Substitutions in a minibinder against an AraC-type DNA-binding protein

The surface covered by the binder lay mainly along a helical stretch near the N terminus of the target, an AraC-type DNA-binding protein, and extended to a loop near its C terminus. It offered small alanines and bulkier nonpolar side chains, interspersed with arginines and glutamates.

Target sequence: MCHPALKEALTFARHLEDLARLRRVRDRLDREYALPLDVEALARGVRMPAGLLSRQFLLAYGQAPHGYLTARRIERAVAILCRGGPGAPGVAEIRSAVGCPSPETFGARFTAVVGVPPGVYRRQAARGGADLPPDDAGQVPGPVRNREARLPEPRLA

Starting sequence of the 64-residue minibinder: MKMTKQDLLNIAKQAAKSAKAEGASDEAIDELAKVFLRIARLLFGDDPEIEEELRKIFKEYKKQ

A model of the two together, with the target as the first chain:
Amino acid sequence: MCHPALKEALTFARHLEDLARLRRVRDRLDREYALPLDVEALARGVRMPAGLLSRQFLLAYGQAPHGYLTARRIERAVAILCRGGPGAPGVAEIRSAVGCPSPETFGARFTAVVGVPPGVYRRQAARGGADLPPDDAGQVPGPVRNREARLPEPRLA
Amino acid sequence: MKMTKQDLLNIAKQAAKSAKAEGASDEAIDELAKVFLRIARLLFGDDPEIEEELRKIFKEYKKQ
Repeated sequence: MCHPALKEALTFARHLEDLARLRRVRDRLDREYALPLDVEALARGVRMPAGLLSRQFLLAYGQAPHGYLTARRIERAVAILCRGGPGAPGVAEIRSAVGCPSPETFGARFTAVVGVPPGVYRRQAARGGADLPPDDAGQVPGPVRNREARLPEPRLA
Repeated sequence: MKMTKQDLLNIAKQAAKSAKAEGASDEAIDELAKVFLRIARLLFGDDPEIEEELRKIFKEYKKQ
């Protein structure tokens, strides 16, 4: 590092590169939410150490990758349950469709978000009434509403 | 805020200009260019137009 302005430019560019890597990871989690999470594979795919990926993802999006993924899966499960109707999938089918391998974890996370267990919610939706408070479905600690990482400002004075 | 292609080009120009003004070698300018090319690929995929524009920017600030 022989020049202060060059060093600052490289530092800024590398921060920007890391933000771009985090965006790719987020986009992949949004697209592939039903697949098993492999943080090491995600990290390799963007050439970032897994520990750094997790920390930087938390800073940029408000949750570590695992928490982000879980919130995404519950959001999708609620959306499926809300549609209802003849031939609507059961709770076990919905859990499998959104990629949750543990019925206990799925039930607990769903209940924390919605306020009732998934089976109870399904039965209430089947009767055609929305007895649940509307905001329970949106209370999952989820990603930042703005899903783009903040644009870095240049520090090249 | 979402970074546009023009935003990336403007940032690249600013970085190259600052490095050149400090007397950065051609090799250092090439290293900086490589970082910006990786950023473009990450943000916009394989887009030959923005890659060419980035290369033009950094070539302008090299001595040769």

The structures and effects on binding described here are a prediction model's presumably reasonable guesses, not measurements. Each step altered the parent sequence, meaning the best design up to that point, and was compared with it.

Step 1. M3->P and A19->S were made together. Binder M3, in the N-terminal loop, had packed against target L16 and L151, and A19, in helix 1, against target L6. The pair was expected to weaken the complex greatly and was discarded. The model could not place the variant reliably. Proline restricts the backbone and serine brings a hydroxyl to a nonpolar contact, so either could have been responsible.

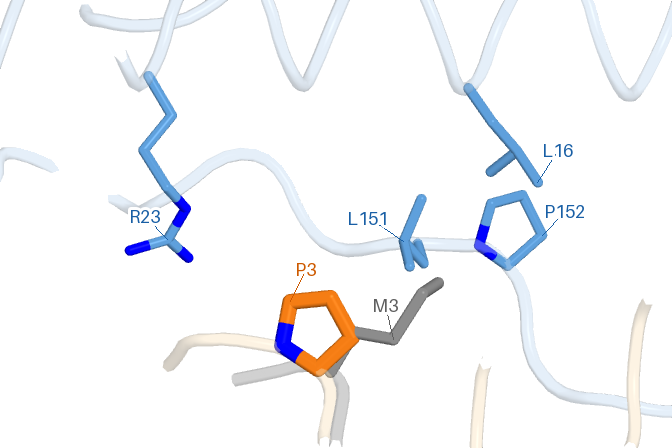
M3->P beside target L16, R23, L151 and P152, with the old side chain in gray, the new one in orange and target residues in blue. In every panel, a dashed line is a polar contact in that particular model; some don't hold up in repeat predictions, and the text doesn't count them.

Step 2. F36->L replaced an aromatic ring in binder helix 2 that had rested on target A13. The variant was predicted to bind less strongly, and the parent sequence was kept. L36 only grazed A13, and binder A28 lost its contact with target L6. Because alanine projects so little from a helix, the larger ring may have been needed to reach it.

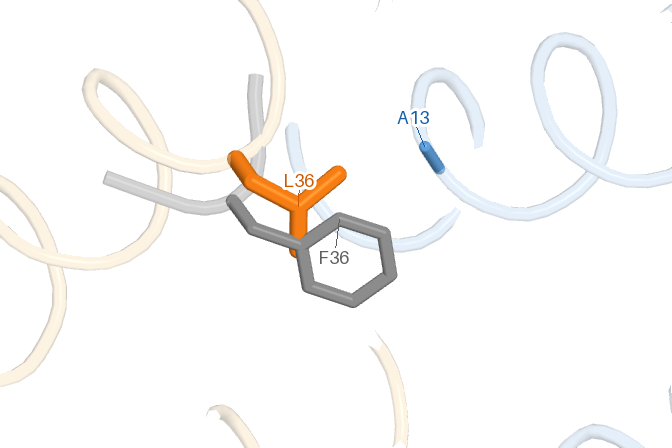
F36->L beside target A13.

Step 3. I39->V and L42->S both shortened side chains in binder helix 2. I39 had touched target A13, L16 and E17, and L42 had touched target A20, R21 and R24. In this variant, the predicted bond with the target was much weaker, and neither substitution was retained. No dependable binding arrangement emerged. Loss of nonpolar surface was a plausible cause, although the two effects could not be separated.

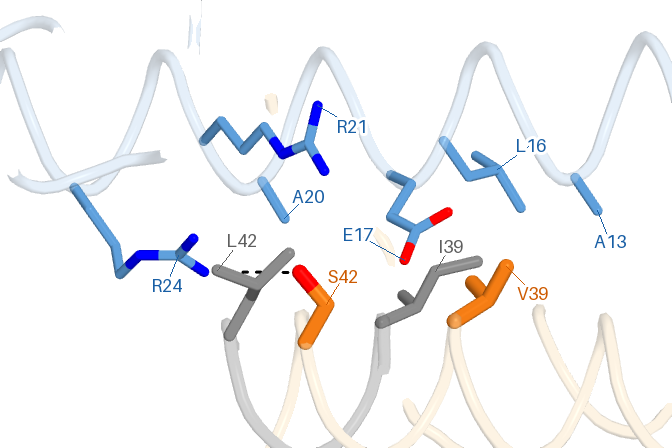
L42->S and I39->V beside target A13, L16, E17, A20, R21 and R24.

Step 4. E22->N altered a residue of binder helix 1 that had lain against target H3, P4 and A5. Its backbone had hydrogen-bonded to H3, and its side chain to the target backbone at A5 and L6. The substitution was expected to weaken the complex severely and was dropped. The variant's position on the target was uncertain. The first turn of a helix exposes backbone NH groups that favor a negative charge, which asparagine could not supply.

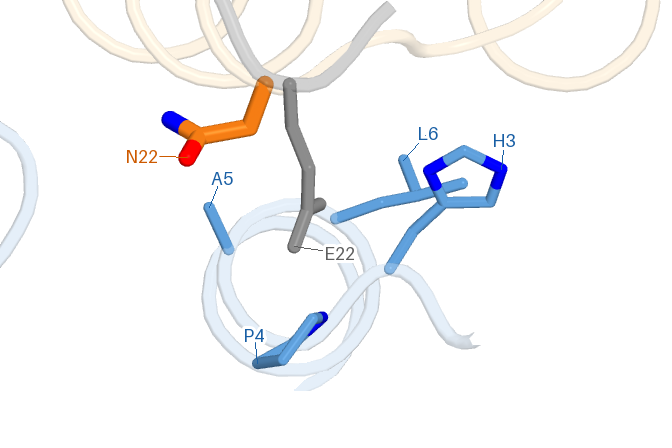
E22->N beside target H3, P4, A5 and L6.

Step 5. E22->D shortened the same binder glutamate, which had met target H3 through L6, while preserving its charge. The variant was predicted to bind more strongly and became the parent sequence. D22 kept the packing and hydrogen bonds with target H3 and A5, but not the contact with P4 or the bond to L6. Binder A24 now packed on target L6. The shorter carboxylate may have capped the target helix with less flexibility to lose, while letting the neighboring loop approach.

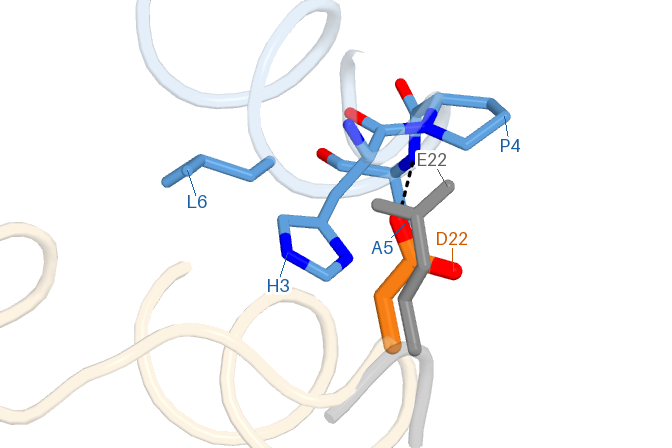
E22->D beside target H3, P4, A5 and L6.

Step 6. D22->G was combined with I39->T. Binder D22 had packed and hydrogen-bonded at target H3 and A5, while I39 had lain against target L16 and E17. The modelled bond with the target was weaker than in the parent sequence, which remained in use. G22 scarcely reached H3 and A5, and binder A19 lost target L6, whereas T39 kept both of isoleucine's partners. This pointed toward the missing carboxylate, although threonine's polarity might also have contributed.

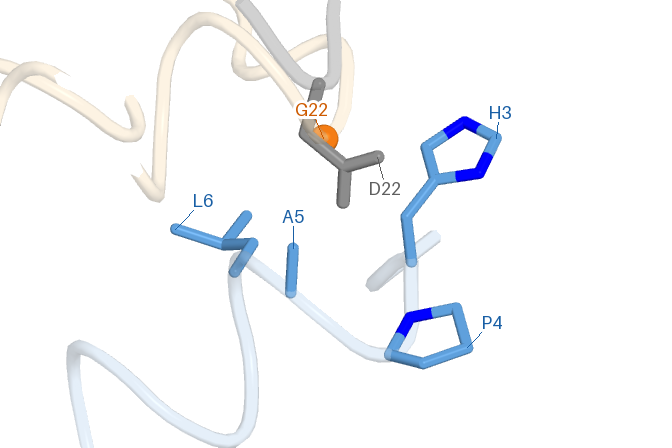
D22->G beside target H3, P4, A5 and L6.

Step 7. L42->W enlarged the binder side chain that had packed on target A20 and R21. It was expected to weaken the complex greatly and was not adopted. The model found no convincing fit. Tryptophan can stack against arginine, but its rigid rings probably did not match a shallow site that accommodated leucine.

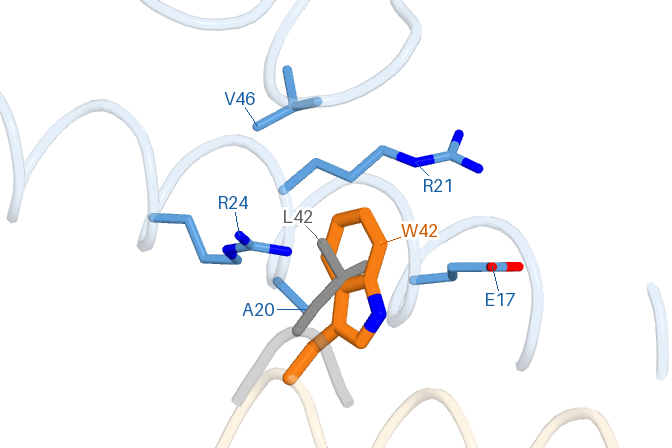
L42->W beside target E17, A20, R21, R24 and V46.

Step 8. N10->L and L32->I were introduced together. Binder N10, in helix 1, had made no consistent target contact, while L32, in helix 2, had covered target A9 and L10. The variant was predicted to bind far less strongly and was set aside. It could not be positioned with confidence. Isoleucine branches closer to the backbone than leucine and may have fitted poorly, but an effect of the new leucine on the binder's fold could not be excluded.

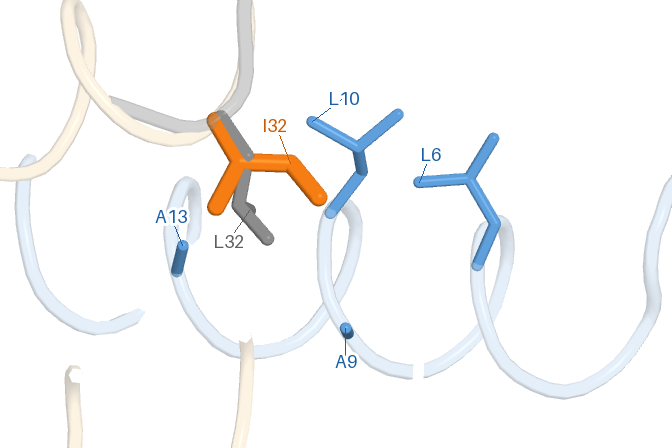
L32->I beside target L6, A9, L10 and A13, with the variant superimposed on the parent's pose.

Step 9. L32->N was paired with R38->H in binder helix 2. L32 had packed on target A9 and L10. R38 had packed against and formed a salt bridge with target E17, though it also lay near the like charge of target R21. The predicted bond with the target was much weaker in this variant, so the parent sequence stood. No reliable complex was obtained. A polar amide on a nonpolar patch and a short, mostly neutral histidine opposite E17 were both plausible liabilities.

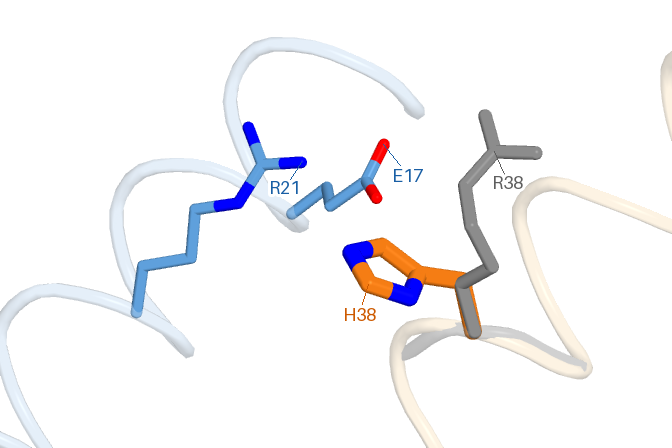
R38->H beside target E17 and R21, with the variant superimposed on the parent's pose.

Step 10. D22->Q replaced the binder aspartate that had hydrogen-bonded to target H3 and A5. The substitution was expected to weaken the complex sharply and was rejected. The binding arrangement was again uncertain. Both amides had now fared much worse than the corresponding acids, suggesting that charge mattered more than length. The milder loss in the glycine variant hinted that an ill-suited side chain could cost more than none.

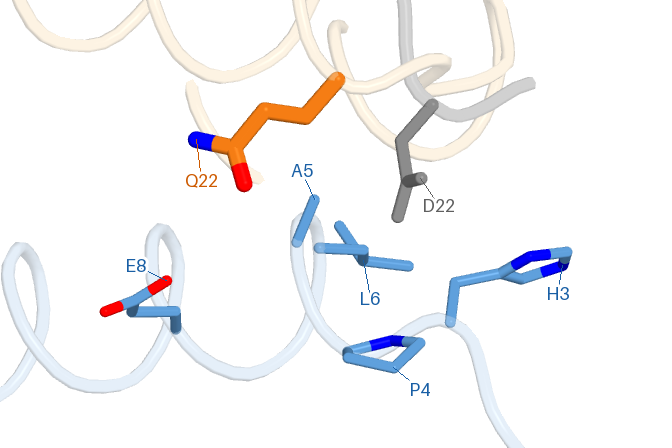
D22->Q beside target H3, P4, A5, L6 and E8.

Step 11. R38->L and R41->K changed two arginines of binder helix 2. R38 had formed the salt bridge with target E17, whereas R41 had only brushed target R24. The variant was predicted to bind less strongly and was not carried forward. The binder settled in a different pose, with L38 just reaching target A13 and E17 and K41 making no lasting contact. The salt bridge may have helped to align the helices, although this pair did not isolate it.

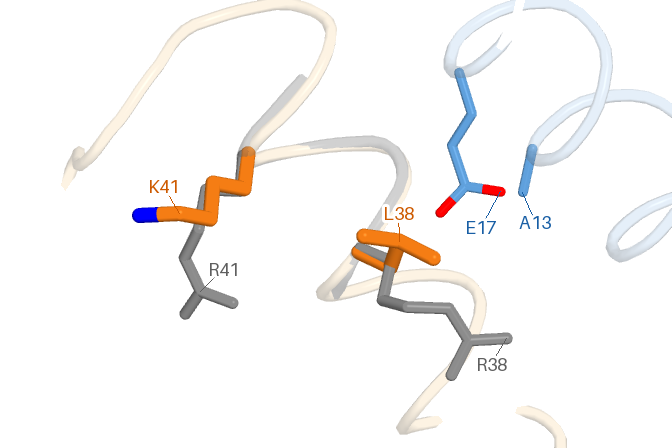
R38->L and R41->K beside target A13 and E17, with the parent binder superimposed on the variant's pose.

Step 12. A15->M lengthened a residue of binder helix 1 that had made only glancing contact with target A9. The computed bond with the target was far weaker than in the parent sequence, and alanine was kept. M15 packed on target A9 and F12, but binder D22 no longer packed on target H3, nor binder A24 on target L6. The extra bulk may have wedged the binder away from the start of the target helix, gaining local packing at the expense of the overall fit.

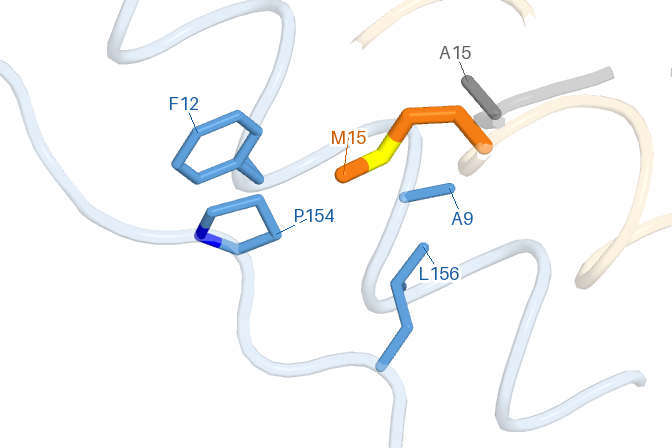
A15->M beside target A9, F12, P154 and L156.

Step 13. A33->L and V35->I enlarged two residues of binder helix 2. A33 had had no regular target partner, and V35 had packed on target A13 and R14. The pair was expected to strengthen the complex, and both entered the parent sequence. L33 remained clear of the target, and I35 packed on A13 alone. Elsewhere, binder M3 regained target L151 and D22 hydrogen-bonded to the backbone of target L6, while binder A19 lost its contact with L6. The local contacts did not explain the gain. A subtle reseating of the binder was possible, but neither substitution could be credited separately.

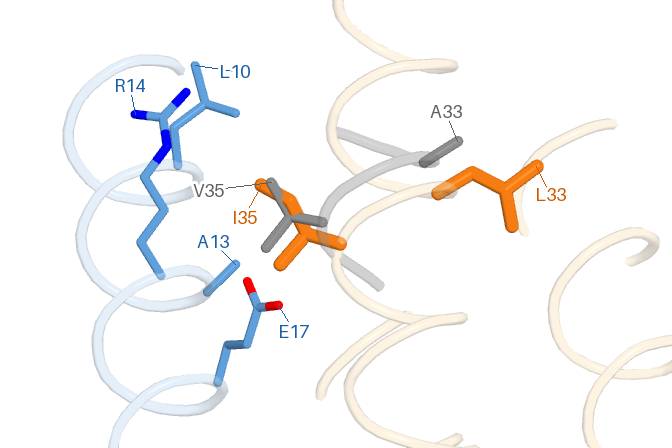
V35->I and A33->L beside target L10, A13, R14 and E17.

Step 14. A28->T altered the small residue of binder helix 2 that had packed against target L6. The variant was predicted to bind much less strongly and was abandoned. The model gave it no trustworthy position. Threonine's branch and hydroxyl may have crowded a close nonpolar contact, and it also favors a helix less than alanine does.

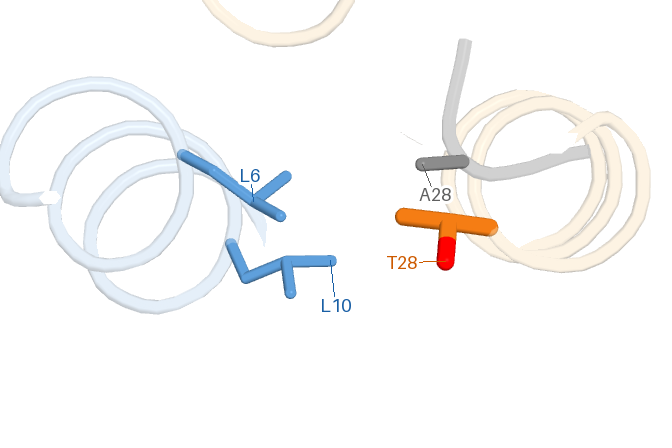
A28->T beside target L6 and L10.

Step 15. L42->I exchanged the binder leucine lying on target A20, R21 and R24 for its isomer. The predicted bond with the target was much weaker in this variant, and leucine stayed. I42 still touched A20 and R24 but not R21, and binder M3 lost target L151. With size and nonpolar character essentially unchanged, the branching pattern was the likely cause.

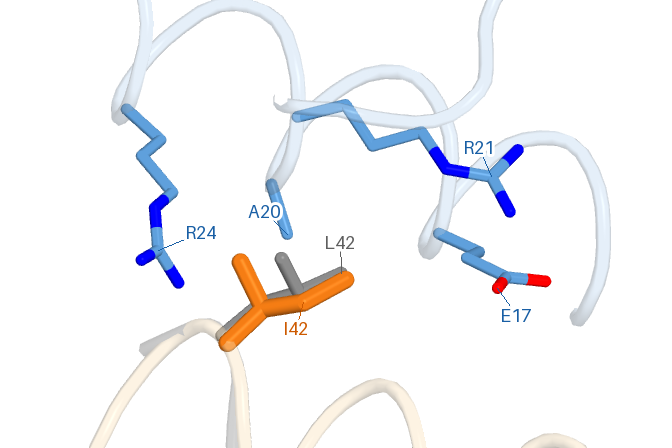
L42->I beside target E17, A20, R21 and R24.

Step 16. M1->L changed the binder's first residue, which in the current parent sequence had only skimmed target E148. The substitution was expected to strengthen the complex and was carried forward. L1 packed against target L16, L19, A20, R23 and L151, and its backbone hydrogen-bonded to target R23 and E148. The compact, branched side chain appeared to fill a largely nonpolar recess between the target's helix and C-terminal loop, anchoring an otherwise mobile chain end.

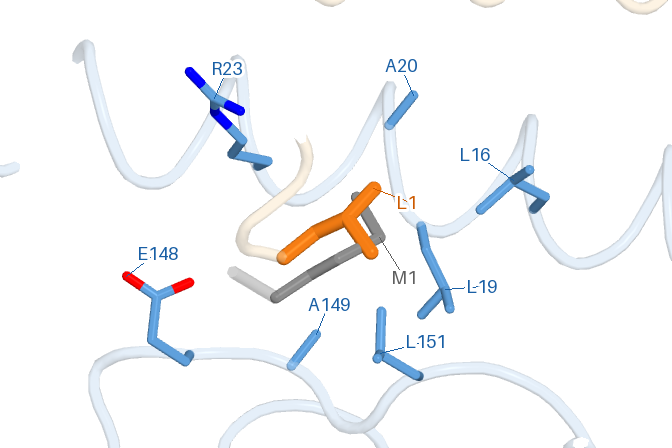
M1->L beside target L16, L19, A20, R23, E148, A149 and L151.

Step 17. E31->W and L42->M were made in binder helix 2. E31 had packed on target L10 and formed a salt bridge with target R14. L42 had packed on target A20 and R21, with a backbone hydrogen bond to target R24. The variant was predicted to bind far less strongly, leaving the parent sequence unchanged. Its placement could not be established. Losing the salt bridge, adding a bulky ring or giving up leucine's shape could each have explained the result.

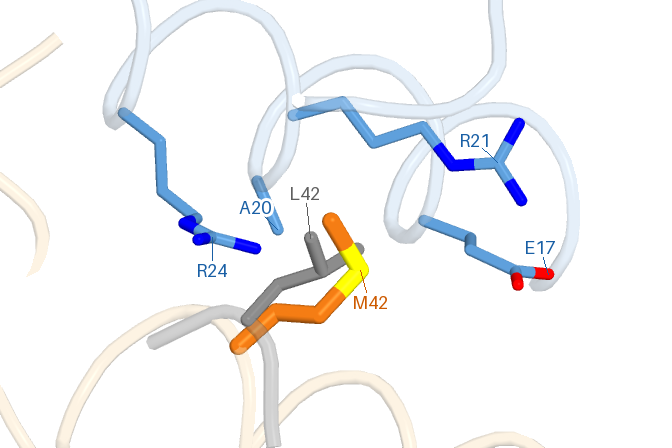
L42->M beside target E17, A20, R21 and R24.

Step 18. D22->Y was combined with L43->Y. Binder D22 had hydrogen-bonded to target H3, A5 and L6, and L43, in helix 2, had packed on target A20 and R23. In this variant, the modelled bond with the target was much weaker, and both substitutions were discarded. Y22 packed on H3 and A5 without the hydrogen bonds, and Y43 kept leucine's partners. Binder I11 gained target L16, but binder L1 lost target L16, L19 and A20. The variant thus seemed to lose its helix cap, while Y43 may have crowded L1 out of the recess.

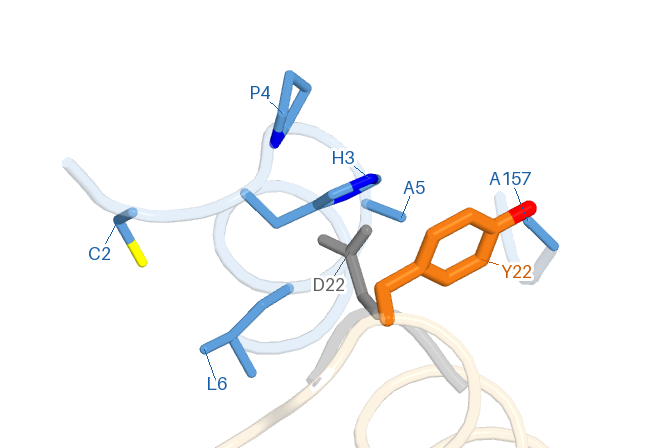
D22->Y beside target C2, H3, P4, A5, L6 and A157.

The best design was that of step 16, carrying M1->L, E22->D, A33->L and V35->I. It was predicted to bind far more strongly than the starting design, with a confidently modelled interface.

Final sequence: LKMTKQDLLNIAKQAAKSAKADGASDEAIDELLKIFLRIARLLFGDDPEIEEELRKIFKEYKKQ

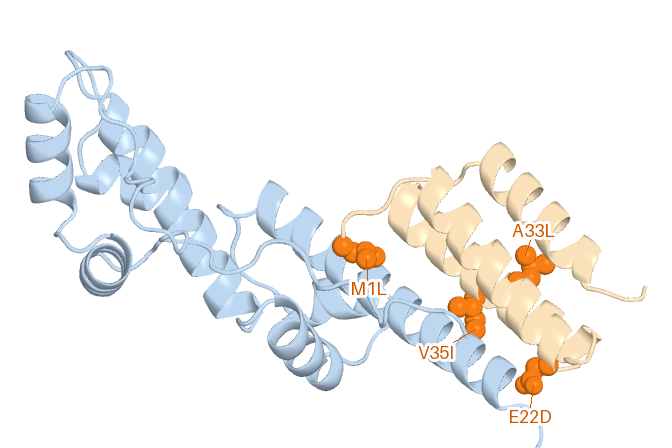
The final complex, with the target in pale blue, the binder in pale orange and side chains that differ from the start as orange spheres.

The predictions favored a binder held at both ends of the target's helical stretch. At one end, binder position 22 called for an acid, preferably aspartate, against the backbone of target A5 and L6. At the other, leucine at binder position 1 filled the recess around target L16, L19, A20 and L151, with M3 alongside.

Between these anchors, the favored surface was nonpolar and closely fitted: binder A28 on target L6, L32 on target A9 and L10, I35 and F36 on target A13, I39 on target L16 and E17, and L42 and L43 around target A20. Binder E31 and R38 supplied opposite charges to target R14 and E17. Support was most direct at positions 1, 15, 22, 28, 36 and 42, where substitutions were tested singly.

The predictions argued against neutral residues at binder position 22, added bulk at 15 or 28, a smaller side chain at 36, and any of the tested replacements for leucine at 42, even its isomer.